A tryptophan in a loop between two strands is the most distinctive residue of this site on a lipocalin-like domain-containing protein from Flavobacteriaceae. The binder is a nanobody, numbered sequentially along its chain. All structures and changes in binding described here come from computation, not experiment.

Target sequence: MKKILLTSVLLTLLYTSGFSQTLNTETLCKKWYLEKYEVMWVDYEPEEKEKNDYMLLKSDMTYMGLDEGIKTAGKWTFNTEKNYFTMFNDKGEAINFFIDKLSMNKMVLNIDIKEMDGVDIHYTTKE

Starting nanobody: QVQLVESGGGLVQAGGSLKVSCAASGRTSGIRSLAWFRQAPGKEREFVSGISRSGITLYADSVKGRFTISRDNTKNTVSLQMDSLKPEDTAVYYCAAKPRRTEYTLDPGSDVYWGQGTQVTVSS

This is the structural model for those sequences.
Amino acid sequence: MKKILLTSVLLTLLYTSGFSQTLNTETLCKKWYLEKYEVMWVDYEPEEKEKNDYMLLKSDMTYMGLDEGIKTAGKWTFNTEKNYFTMFNDKGEAINFFIDKLSMNKMVLNIDIKEMDGVDIHYTTKE
Amino acid sequence: QVQLVESGGGLVQAGGSLKVSCAASGRTSGIRSLAWFRQAPGKEREFVSGISRSGITLYADSVKGRFTISRDNTKNTVSLQMDSLKPEDTAVYYCAAKPRRTEYTLDPGSDVYWGQGTQVTVSS
């Protein structure tokens, strides 16, 4: 179930939106810890290998993280008009994360691909 | 906006079967997940079953193996086939719709739509 989130390099099309947005990189530039997965209104805790997973988005447009305990790093970009950010691995492969909710301490993301249909990924700034 | 209308509820004897259906209308192209919830007298509304746009299903433990959810994206309907019914299944059954989260909104929770409910009564 959750391995899909960790091993996929997600190719995503530009998300088109009729909604203008004021989110900015300062709001995103934090260390975000994986909190839970939500599958169709039902919450699931991260697996043991994912319990310390995080992403740190930095203002210099680089990121660091853990993915099933494995260190990751690369560059990221933010589309302010369509409210998604893209993380690039060292092979240049891109994963787009669409922002469903963002507050000072919570972030909810989804990835619009068939295998992740119905799954929302919750992050928090609190360990 | 999305409107949801349930149908198919009624009275059935324990051990029997019943199918409830929900028709969605309005801005249905963005519906990501559809679900059935139920609320028995004096209890909180509880999740029964859900189905994603691509057909991934989820069932509450109390109904697993007895209930089957299905979805017709062409007709924008979701159905719940309920077999081996028990008196404990007596409740108002509600249809719920969650739109695709890739359509960003600033009002969290406003994107969950509910139907009016349909009564299912299982006599002992």
């Amino acid at each position: 179930m959750k391995k899909i989130l960790l091993t996929s390099v997600l190719l995503t099309l530009l998300y088109t939106s009729g909604f203008s947005q004021t989110l900015n990189t300062e709001t995103l530039c934090k260390k975000w810890y994986l909190e839970k997965y939500e599958v169709m209104w039902v919450d699931y805790e991260p697996e043991e290998k994912e319990k310390n997973d995080y992403m740190l988005l930095k203002s210099d447009m680089t990121y660091m993280g853990l993915d099933e305990g494995i260190k990751t790093a690369g560059k990221w970009t933010f589309n302010t008009e369509k409210n998604y950010f893209t993380m690039f691995n060292d092979k240049g492969e891109a994963i787009n994360f669409f922002i469903d909710k963002l507050s000072m301490n919570k972030m909810v993301l989804n990835i619009d691909i068939k295998e992740m249909d119905g799954v929302d990924i919750h992050y928090t700034t609190k360990e | 906006q999305v409107q949801l209308v349930e149908s198919g509820g009624g009275l059935v004897q324990a051990g029997g079967s019943l199918k409830v259906s929900c028709a969605a209308s309005g801005r249905t192209s963005g519906i990501r997940s559809l679900a059935w919830f139920r609320q028995a007298p004096g209890k909180e509304r509880e999740f029964v079953s859900g189905i994603s746009r691509s057909g991934i299903t989820l069932y509450a433990d109390s109904v697993k193996g007895r209930f089957t959810i299905s979805r017709d994206n062409t007709k924008n309907t979701v159905s719940l086939q309920m077999d081996s019914l028990k008196p404990e299944d007596t409740a108002v059954y509600y249809c719920a719709a969650k739109p695709r989260r890739t359509e960003y909104t600033l009002d969290p929770g406003s994107d969950v739509y509910w139907g009016q409910g349909t009564q299912v009564t299982v006599s002992s």

That tryptophan, the target's Trp41, initially lies against the binder's Ser33, Ala35, Phe37, Lys98 and Val112. Nearby, the target presents the acidic Glu38, Asp100, Asp112, Asp117 and Asp120. Each candidate is made from, and compared with, the incumbent, the leading design at that point.

## Candidate 1: R32E+R100N

The predicted interaction between the target and the R32E+R100N variant suffers, so the starting design remains the incumbent. The binder's Arg32 (CDR1) and Arg100 (CDR3) form salt bridges with the target's Asp120 and Asp112, respectively. The variant cannot be placed reliably, leaving its contacts unknown. Removing positive charge and adding negative charge plausibly suits this acidic surface poorly.

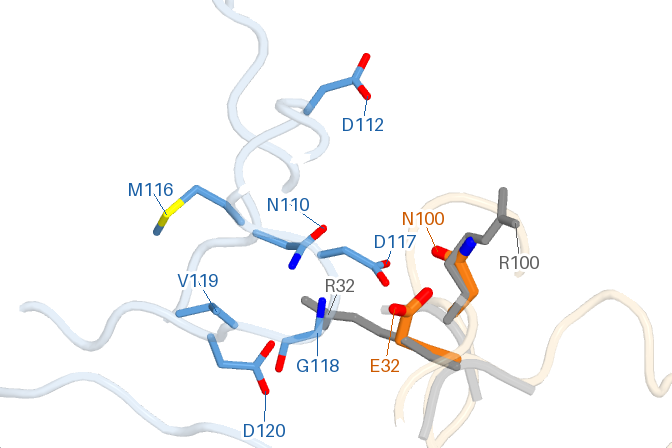
R32E+R100N near the target's Asp112 and Asp120, with old side chains gray, new ones orange and target residues blue. In every panel, a dashed line is a polar contact in that particular model; the discussion ignores those that don't recur across predictions.

## Candidate 2: R101N

For R101N, the computed call is that binding is flat, and the replacement is not kept. Arg101 in CDR3 rests against the target's Asp100 and forms a salt bridge with it. Asparagine stays in contact and hydrogen-bonds to that residue's backbone, which may compensate for the lost charge pairing.

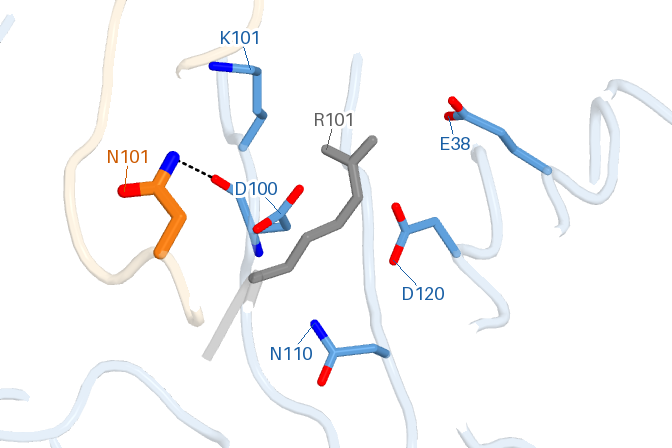
R101N beside the target's Asp100 and Lys101.

## Candidate 3: Y104T

The expected affinity conferred by Y104T roughly equals that of the incumbent, which stays. The CDR3 tyrosine lies against the target's Leu23, Asn83 and Asp100, whereas the smaller threonine hydrogen-bonds to the backbone of the target's Thr80. The binder's Arg32 and Arg100 also reach the target's Asn110. These gains may offset the loss of the ring.

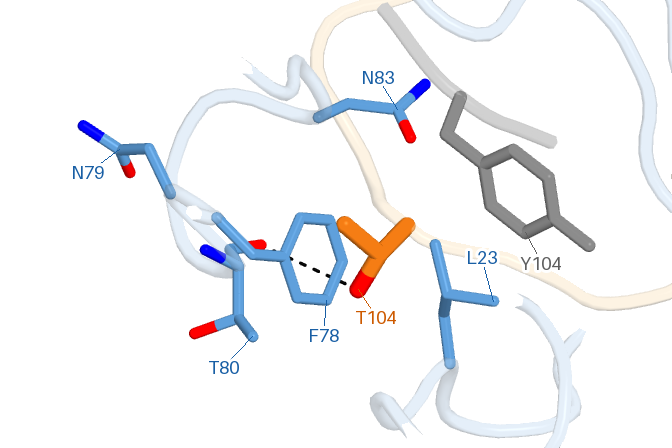
Y104T near the target's Leu23, Thr80 and Asn83, with the old binder laid onto the new pose.

## Candidate 4: T57A

The modelled interaction with the T57A variant is essentially unaffected, and Thr57 is retained. Either side chain at this CDR2 position only grazes the target's Met40, so there appears to be little to lose. A new hydrogen bond from the binder's Arg100 to the target's Asn110 brings no evident benefit.

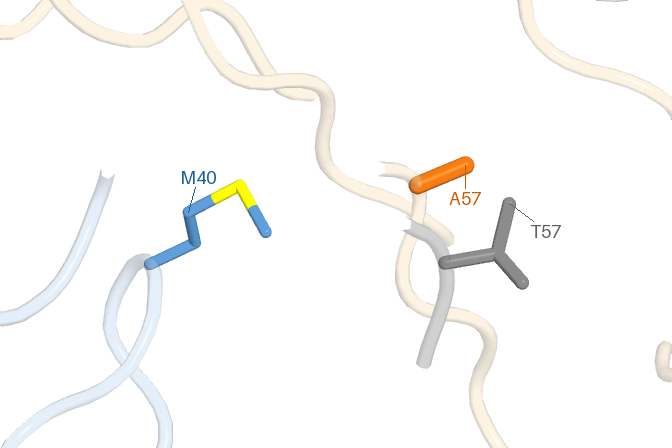
T57A beside the target's Met40.

## Candidate 5: R100K+P108F

Predicted binding is flat for R100K+P108F, and neither replacement is adopted. In CDR3, Lys100 gives up arginine's salt bridge to the target's Asp112 and merely brushes its Phe98. Phe108 meets the target's Lys101, where proline had no lasting partner. The binder repositions, and its Arg32 pairs with the target's Asp100, so losses and gains may cancel.

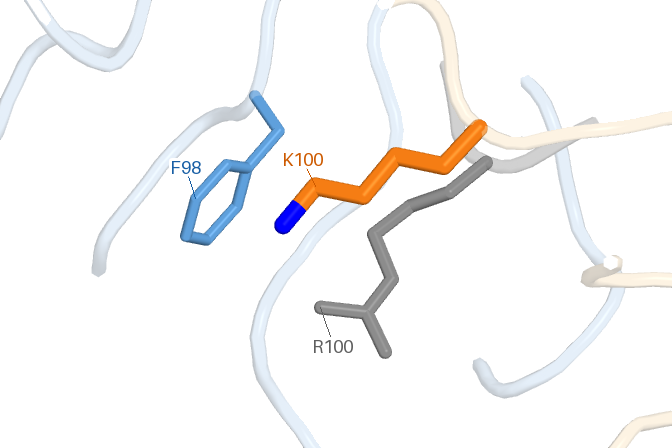
R100K near the target's Phe98, with the old binder laid onto the new pose.

## Candidate 6: S33I

The predicted affinity conferred by S33I exceeds that of the incumbent, and this candidate takes its place. Serine at this CDR1 position touches the target's Trp41; isoleucine reaches Met40 and Gly118 as well. A branched hydrocarbon probably fills this nonpolar corner better than a small hydroxyl-bearing side chain. Elsewhere, the binder's Phe47 joins the contacts with Trp41, its Arg32 meets the target's Asn110, and its Ser54 hydrogen-bonds to the backbone of the target's Lys114.

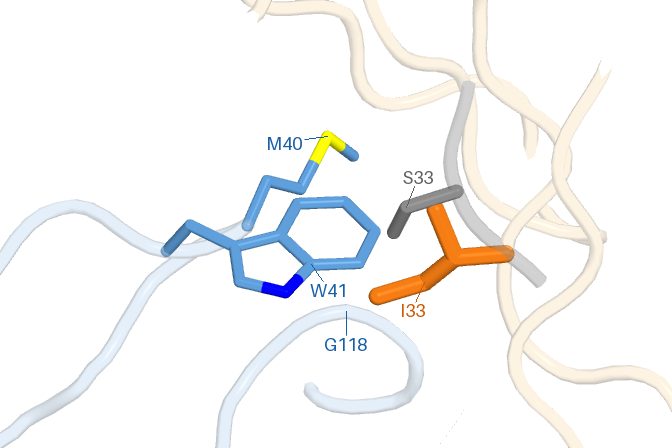
S33I among the target's Met40, Trp41 and Gly118.

## Candidate 7: S54W+R101Y

The computed interaction with the S54W+R101Y variant suffers, and the pair is discarded. Ser54 in CDR2 hydrogen-bonds to the target's Asp117 and to the backbone of its Lys114. Tryptophan lies against both but keeps only the main-chain bond to Asp117. The binder's Tyr101, like the arginine before it, touches the target's Asp100. Although the binder's Arg53 and Arg100 gain salt bridges to the target's Asp112, losing the serine hydroxyl may cost more; the replacements' separate effects are unknown.

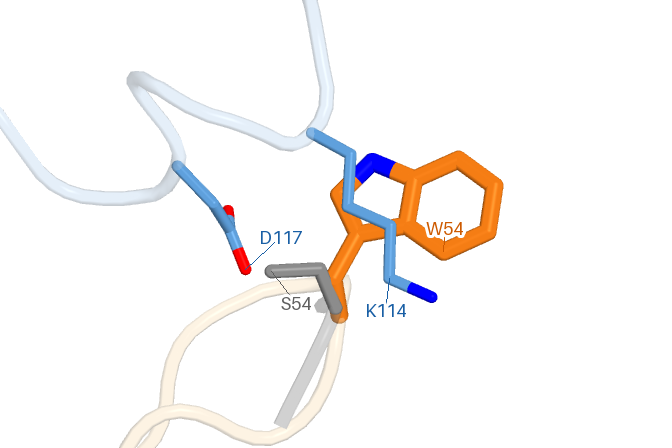
S54W beside the target's Lys114 and Asp117.

## Candidate 8: K98M+T102L

The call for K98M+T102L is that predicted binding is sharply down, so the incumbent stands. In CDR3, Met98 preserves lysine's contact with the target's Trp41 but cannot keep its salt bridge to Asp120. Leu102 extends threonine's contact with the target's Asn83 to Leu23, Ile99 and Asp100, while the binder's Ile33 loses the target's Gly118. The missing charge is a plausible cause, though the leucine may also contribute.

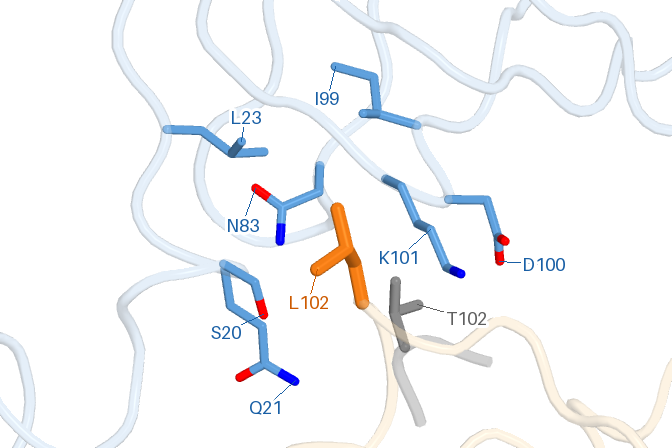
T102L near the target's Leu23, Asn83, Ile99 and Asp100.

## Candidate 9: R100H+R101K

The modelled affinity conferred by R100H+R101K trails that of the incumbent, and both arginines stay. The binder's His100 still lies against the target's Phe98 but lacks arginine's hydrogen bond to Asn110, perhaps for want of reach. The binder's Lys101 maintains contact with the target's Asp100. The bond from its Ser54 to the target's Lys114 also disappears, and new contacts made by its Ile56 and Thr102 apparently do not compensate.

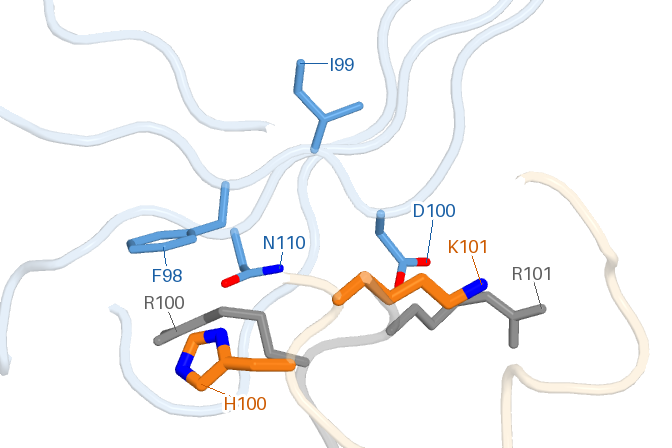
R100H+R101K near the target's Phe98, Asp100 and Asn110.

## Candidate 10: R32N

The predicted interaction with the R32N variant suffers badly, and it is rejected. The binder's Arg32 lies along the target's Asn110 and forms a salt bridge with Asp120; the short, neutral asparagine instead hydrogen-bonds to Asp117. The binder settles differently. Its Leu106 gains contacts, but its Ser52, Ser54 and Arg100 lose some. This isolated replacement suggests that arginine's reach and charge help anchor the interface.

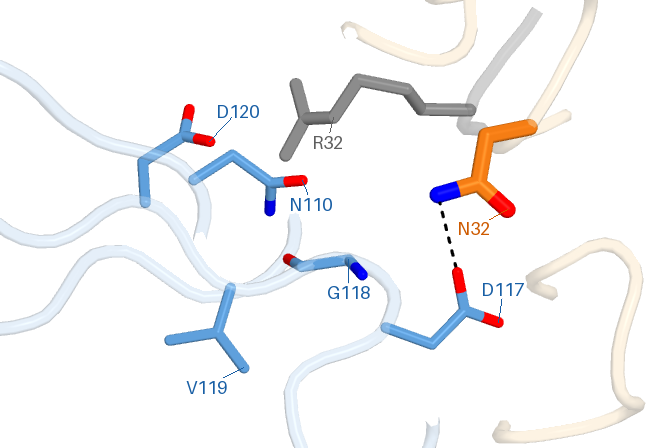
R32N near the target's Asn110, Asp117 and Asp120.

## Candidate 11: R32K+S52G

Computed binding is far down for R32K+S52G, leaving the incumbent unchanged. The binder's Lys32 keeps the salt bridge to the target's Asp120 and adds one to Asp100, but leaves Asn110. In CDR2, glycine forfeits Ser52's hydrogen bond to the target's Asp117 and scarcely reaches it, and neighbouring Ser54 loses its bond to the target's Lys114. Preserving the charge is thus insufficient in this pair, though either replacement could be responsible.

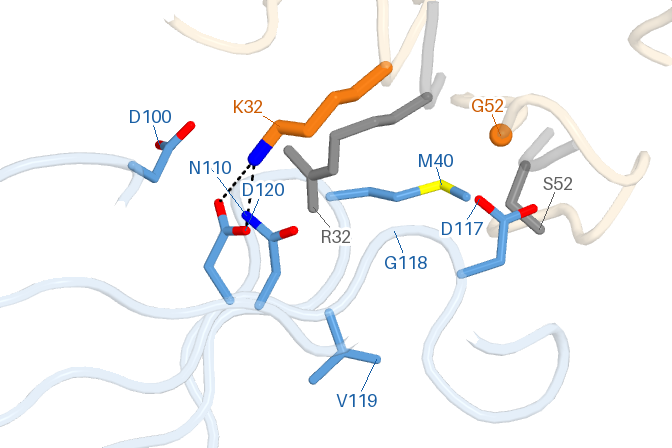
R32K+S52G near the target's Asp100, Asn110, Asp117 and Asp120.

## Candidate 12: I51V+D111N

The expected affinity conferred by I51V+D111N exceeds that of the incumbent, and both replacements are carried forward with S33I. Position 51 in CDR2 only skims the target's Met40 before and after. In CDR3, Asp111 makes marginal contact with the target's Trp41, whereas Asn111 hydrogen-bonds to its Asp100. Exchanging a carboxylate for an amide may relieve repulsion, although this replacement is not tested alone.

The binder's Lys98 also gains a salt bridge to the target's Asp100, and its Arg32 and Arg101 gain hydrogen bonds to the target's Val119 and Asn83, respectively. The bond from the binder's Ser54 to the target's Lys114 is lost, which suggests it is dispensable.

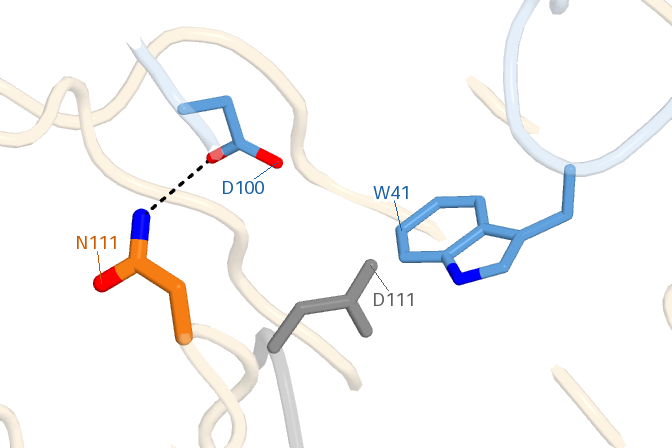
D111N near the target's Trp41 and Asp100.

## Candidate 13: S52W

The modelled interaction with the S52W variant suffers severely, so serine stays. The binder's Ser52 hydrogen-bonds to the target's Asp117, while tryptophan lies against Val39, Met40 and Gly118 instead. The binder's Ser54 loses its own bonds to Asp117, and its Ile56 parts from Met40. Together with the glycine variant, this suggests that the position needs a small hydrogen-bonding side chain, for which nonpolar bulk is no substitute.

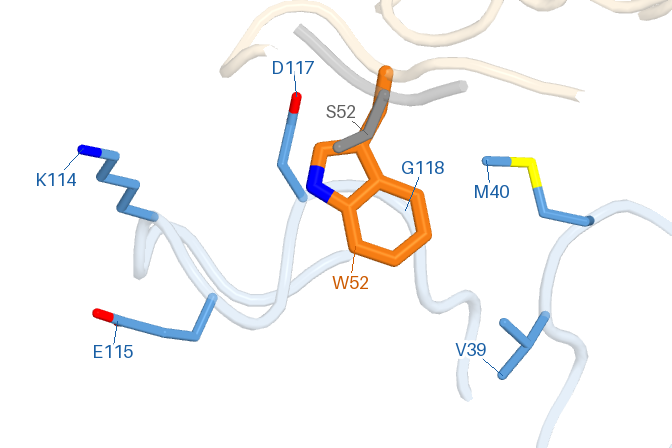
S52W near the target's Val39, Met40, Asp117 and Gly118.

## Candidate 14: G50A+I56L

For G50A+I56L, the call is that predicted binding is up, and the candidate becomes the incumbent. In CDR2, Ala50 makes firm contact with the target's Met40, which glycine hardly reaches. Leu56 keeps isoleucine's contact with Met40 but no longer touches the target's Asp117. The binder's Phe47 leaves Met40, while its Arg32 and Ser54 gain hydrogen bonds to the backbones of the target's Asp117 and Lys114, respectively. A better nonpolar fit around the methionine may explain the gain, which belongs to the pair.

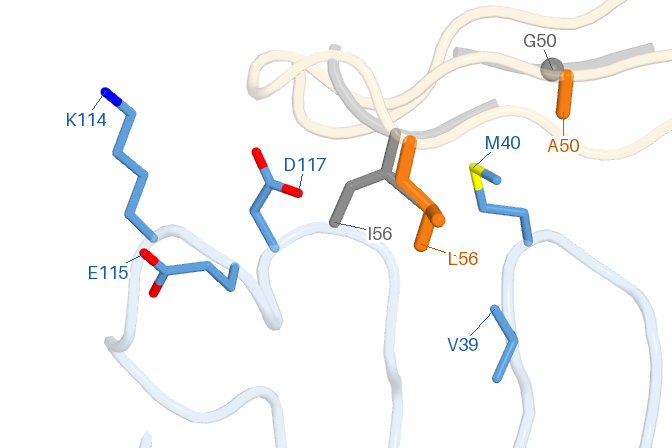
G50A+I56L near the target's Met40 and Asp117.

## Candidate 15: R32T+N111K

The computed affinity conferred by R32T+N111K trails far behind that of the incumbent, and the candidate is dropped. The replacements remove the binder's Arg32, with its links to the target's Asn110, Asp117, Val119 and Asp120, and its Asn111, with a hydrogen bond to the target's Asp100. No dependable arrangement emerges, so new contacts cannot explain the result. It agrees with the other losses of Arg32, without isolating either replacement.

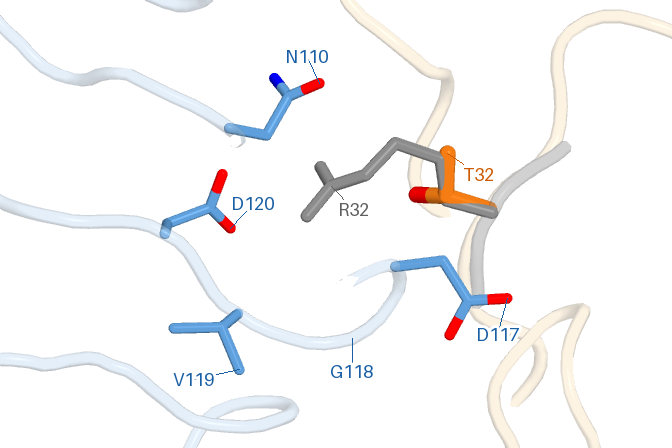
R32T near the target's Asp117, Val119 and Asp120, with the variant laid onto the earlier design's pose.

## Candidate 16: R101G+L106M

The predicted interaction with the R101G+L106M variant suffers greatly, and the incumbent holds. The binder's Arg101 hydrogen-bonds to the target's Asn83 and to the backbone of its Asp100; glycine retains only glancing contacts. Also in CDR3, Met106 fails to sustain leucine's contacts with the target's Leu102 and Ser103. The binder's Arg32, Ser52 and Arg53 lose contacts too, while its Lys98 gains the target's Glu38. Since asparagine was tolerated earlier at position 101, glycine's flexibility or the lost leucine may matter more than charge.

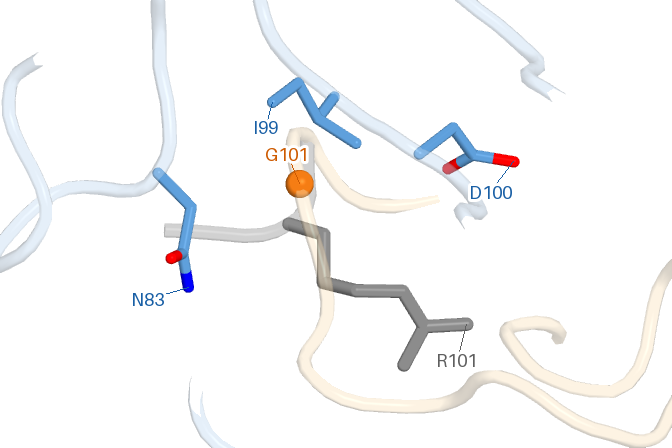
R101G near the target's Asn83, Ile99 and Asp100.

## Candidate 17: R100P

Modelled binding is down for R100P, which is not adopted. The binder's Arg100 rests on the target's Phe98, hydrogen-bonds to Asn110 and forms a salt bridge with Asp112. Proline makes no persistent contact and may constrain CDR3. The binder moves, its Arg53 and Lys98 finding new salt bridges while its Ser52 releases the target's Asp117 and its Arg32 releases the target's Val119.

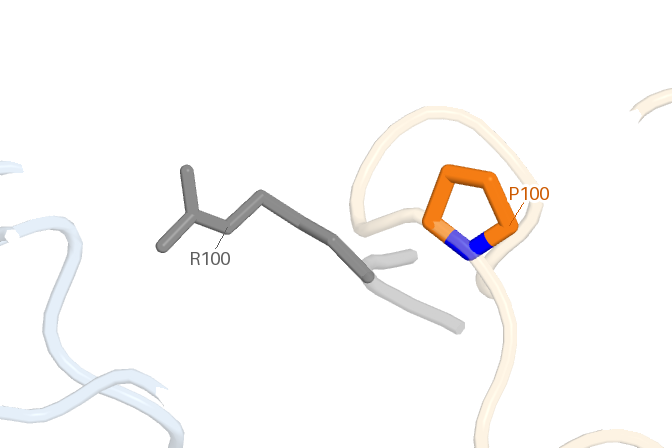
R100P with the old binder laid onto the new pose and no target residue close enough to be drawn.

## What the target asks of a binder

The best design overall is candidate 14, which carries S33I+G50A+I51V+I56L+D111N. It is predicted to bind far better than the starting nanobody, with a confidently modelled interface.

Final nanobody: QVQLVESGGGLVQAGGSLKVSCAASGRTSGIRILAWFRQAPGKEREFVSAVSRSGLTLYADSVKGRFTISRDNTKNTVSLQMDSLKPEDTAVYYCAAKPRRTEYTLDPGSNVYWGQGTQVTVSS

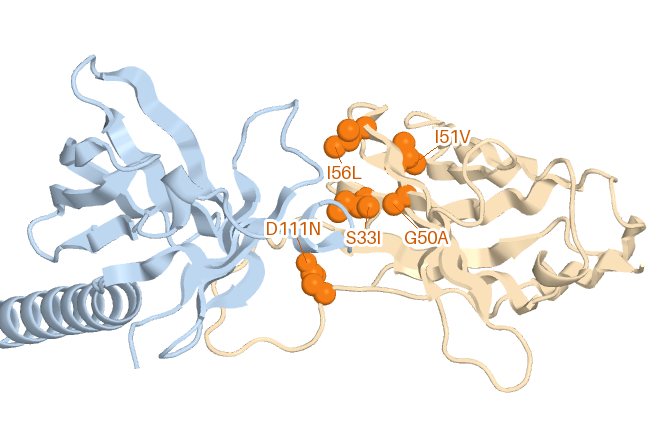
The whole final complex, with the target pale blue, the binder pale orange and side chains that differ from the start as orange spheres.

The predictions favor a close nonpolar fit around the target's Met40 and Trp41. The binder's Ile33 has the most direct support, with Ala50 and Leu56 beneficial as a pair. Its Ala35, Phe37, Phe47 and Val112 complete the setting for the tryptophan.

Around this core, they favor positive charges and hydrogen-bond donors facing the target's aspartates. On the binder, that means arginine at 32 for Asp120 and the adjacent backbone, and small hydroxyl-bearing side chains at 52 and probably 54 for Asp117. Paired replacements also point to lysine at 98 and asparagine at 111, both meeting the target's Asp100. The binder's position 100 appears to suit a long basic side chain, with lysine tolerated alongside P108F. Its positions 57 and 104 accepted smaller residues, and 101 accepted asparagine, at least in the starting design.

The predictions argue against replacing the binder's Arg32, putting bulk at 52 or placing proline at 100. Less certainly, they discourage glycine at 52 or 101, tryptophan at 54 and loss of the charge at 98. New contacts are not favored when they come at the expense of the links to the target's Asp117 and Asp120.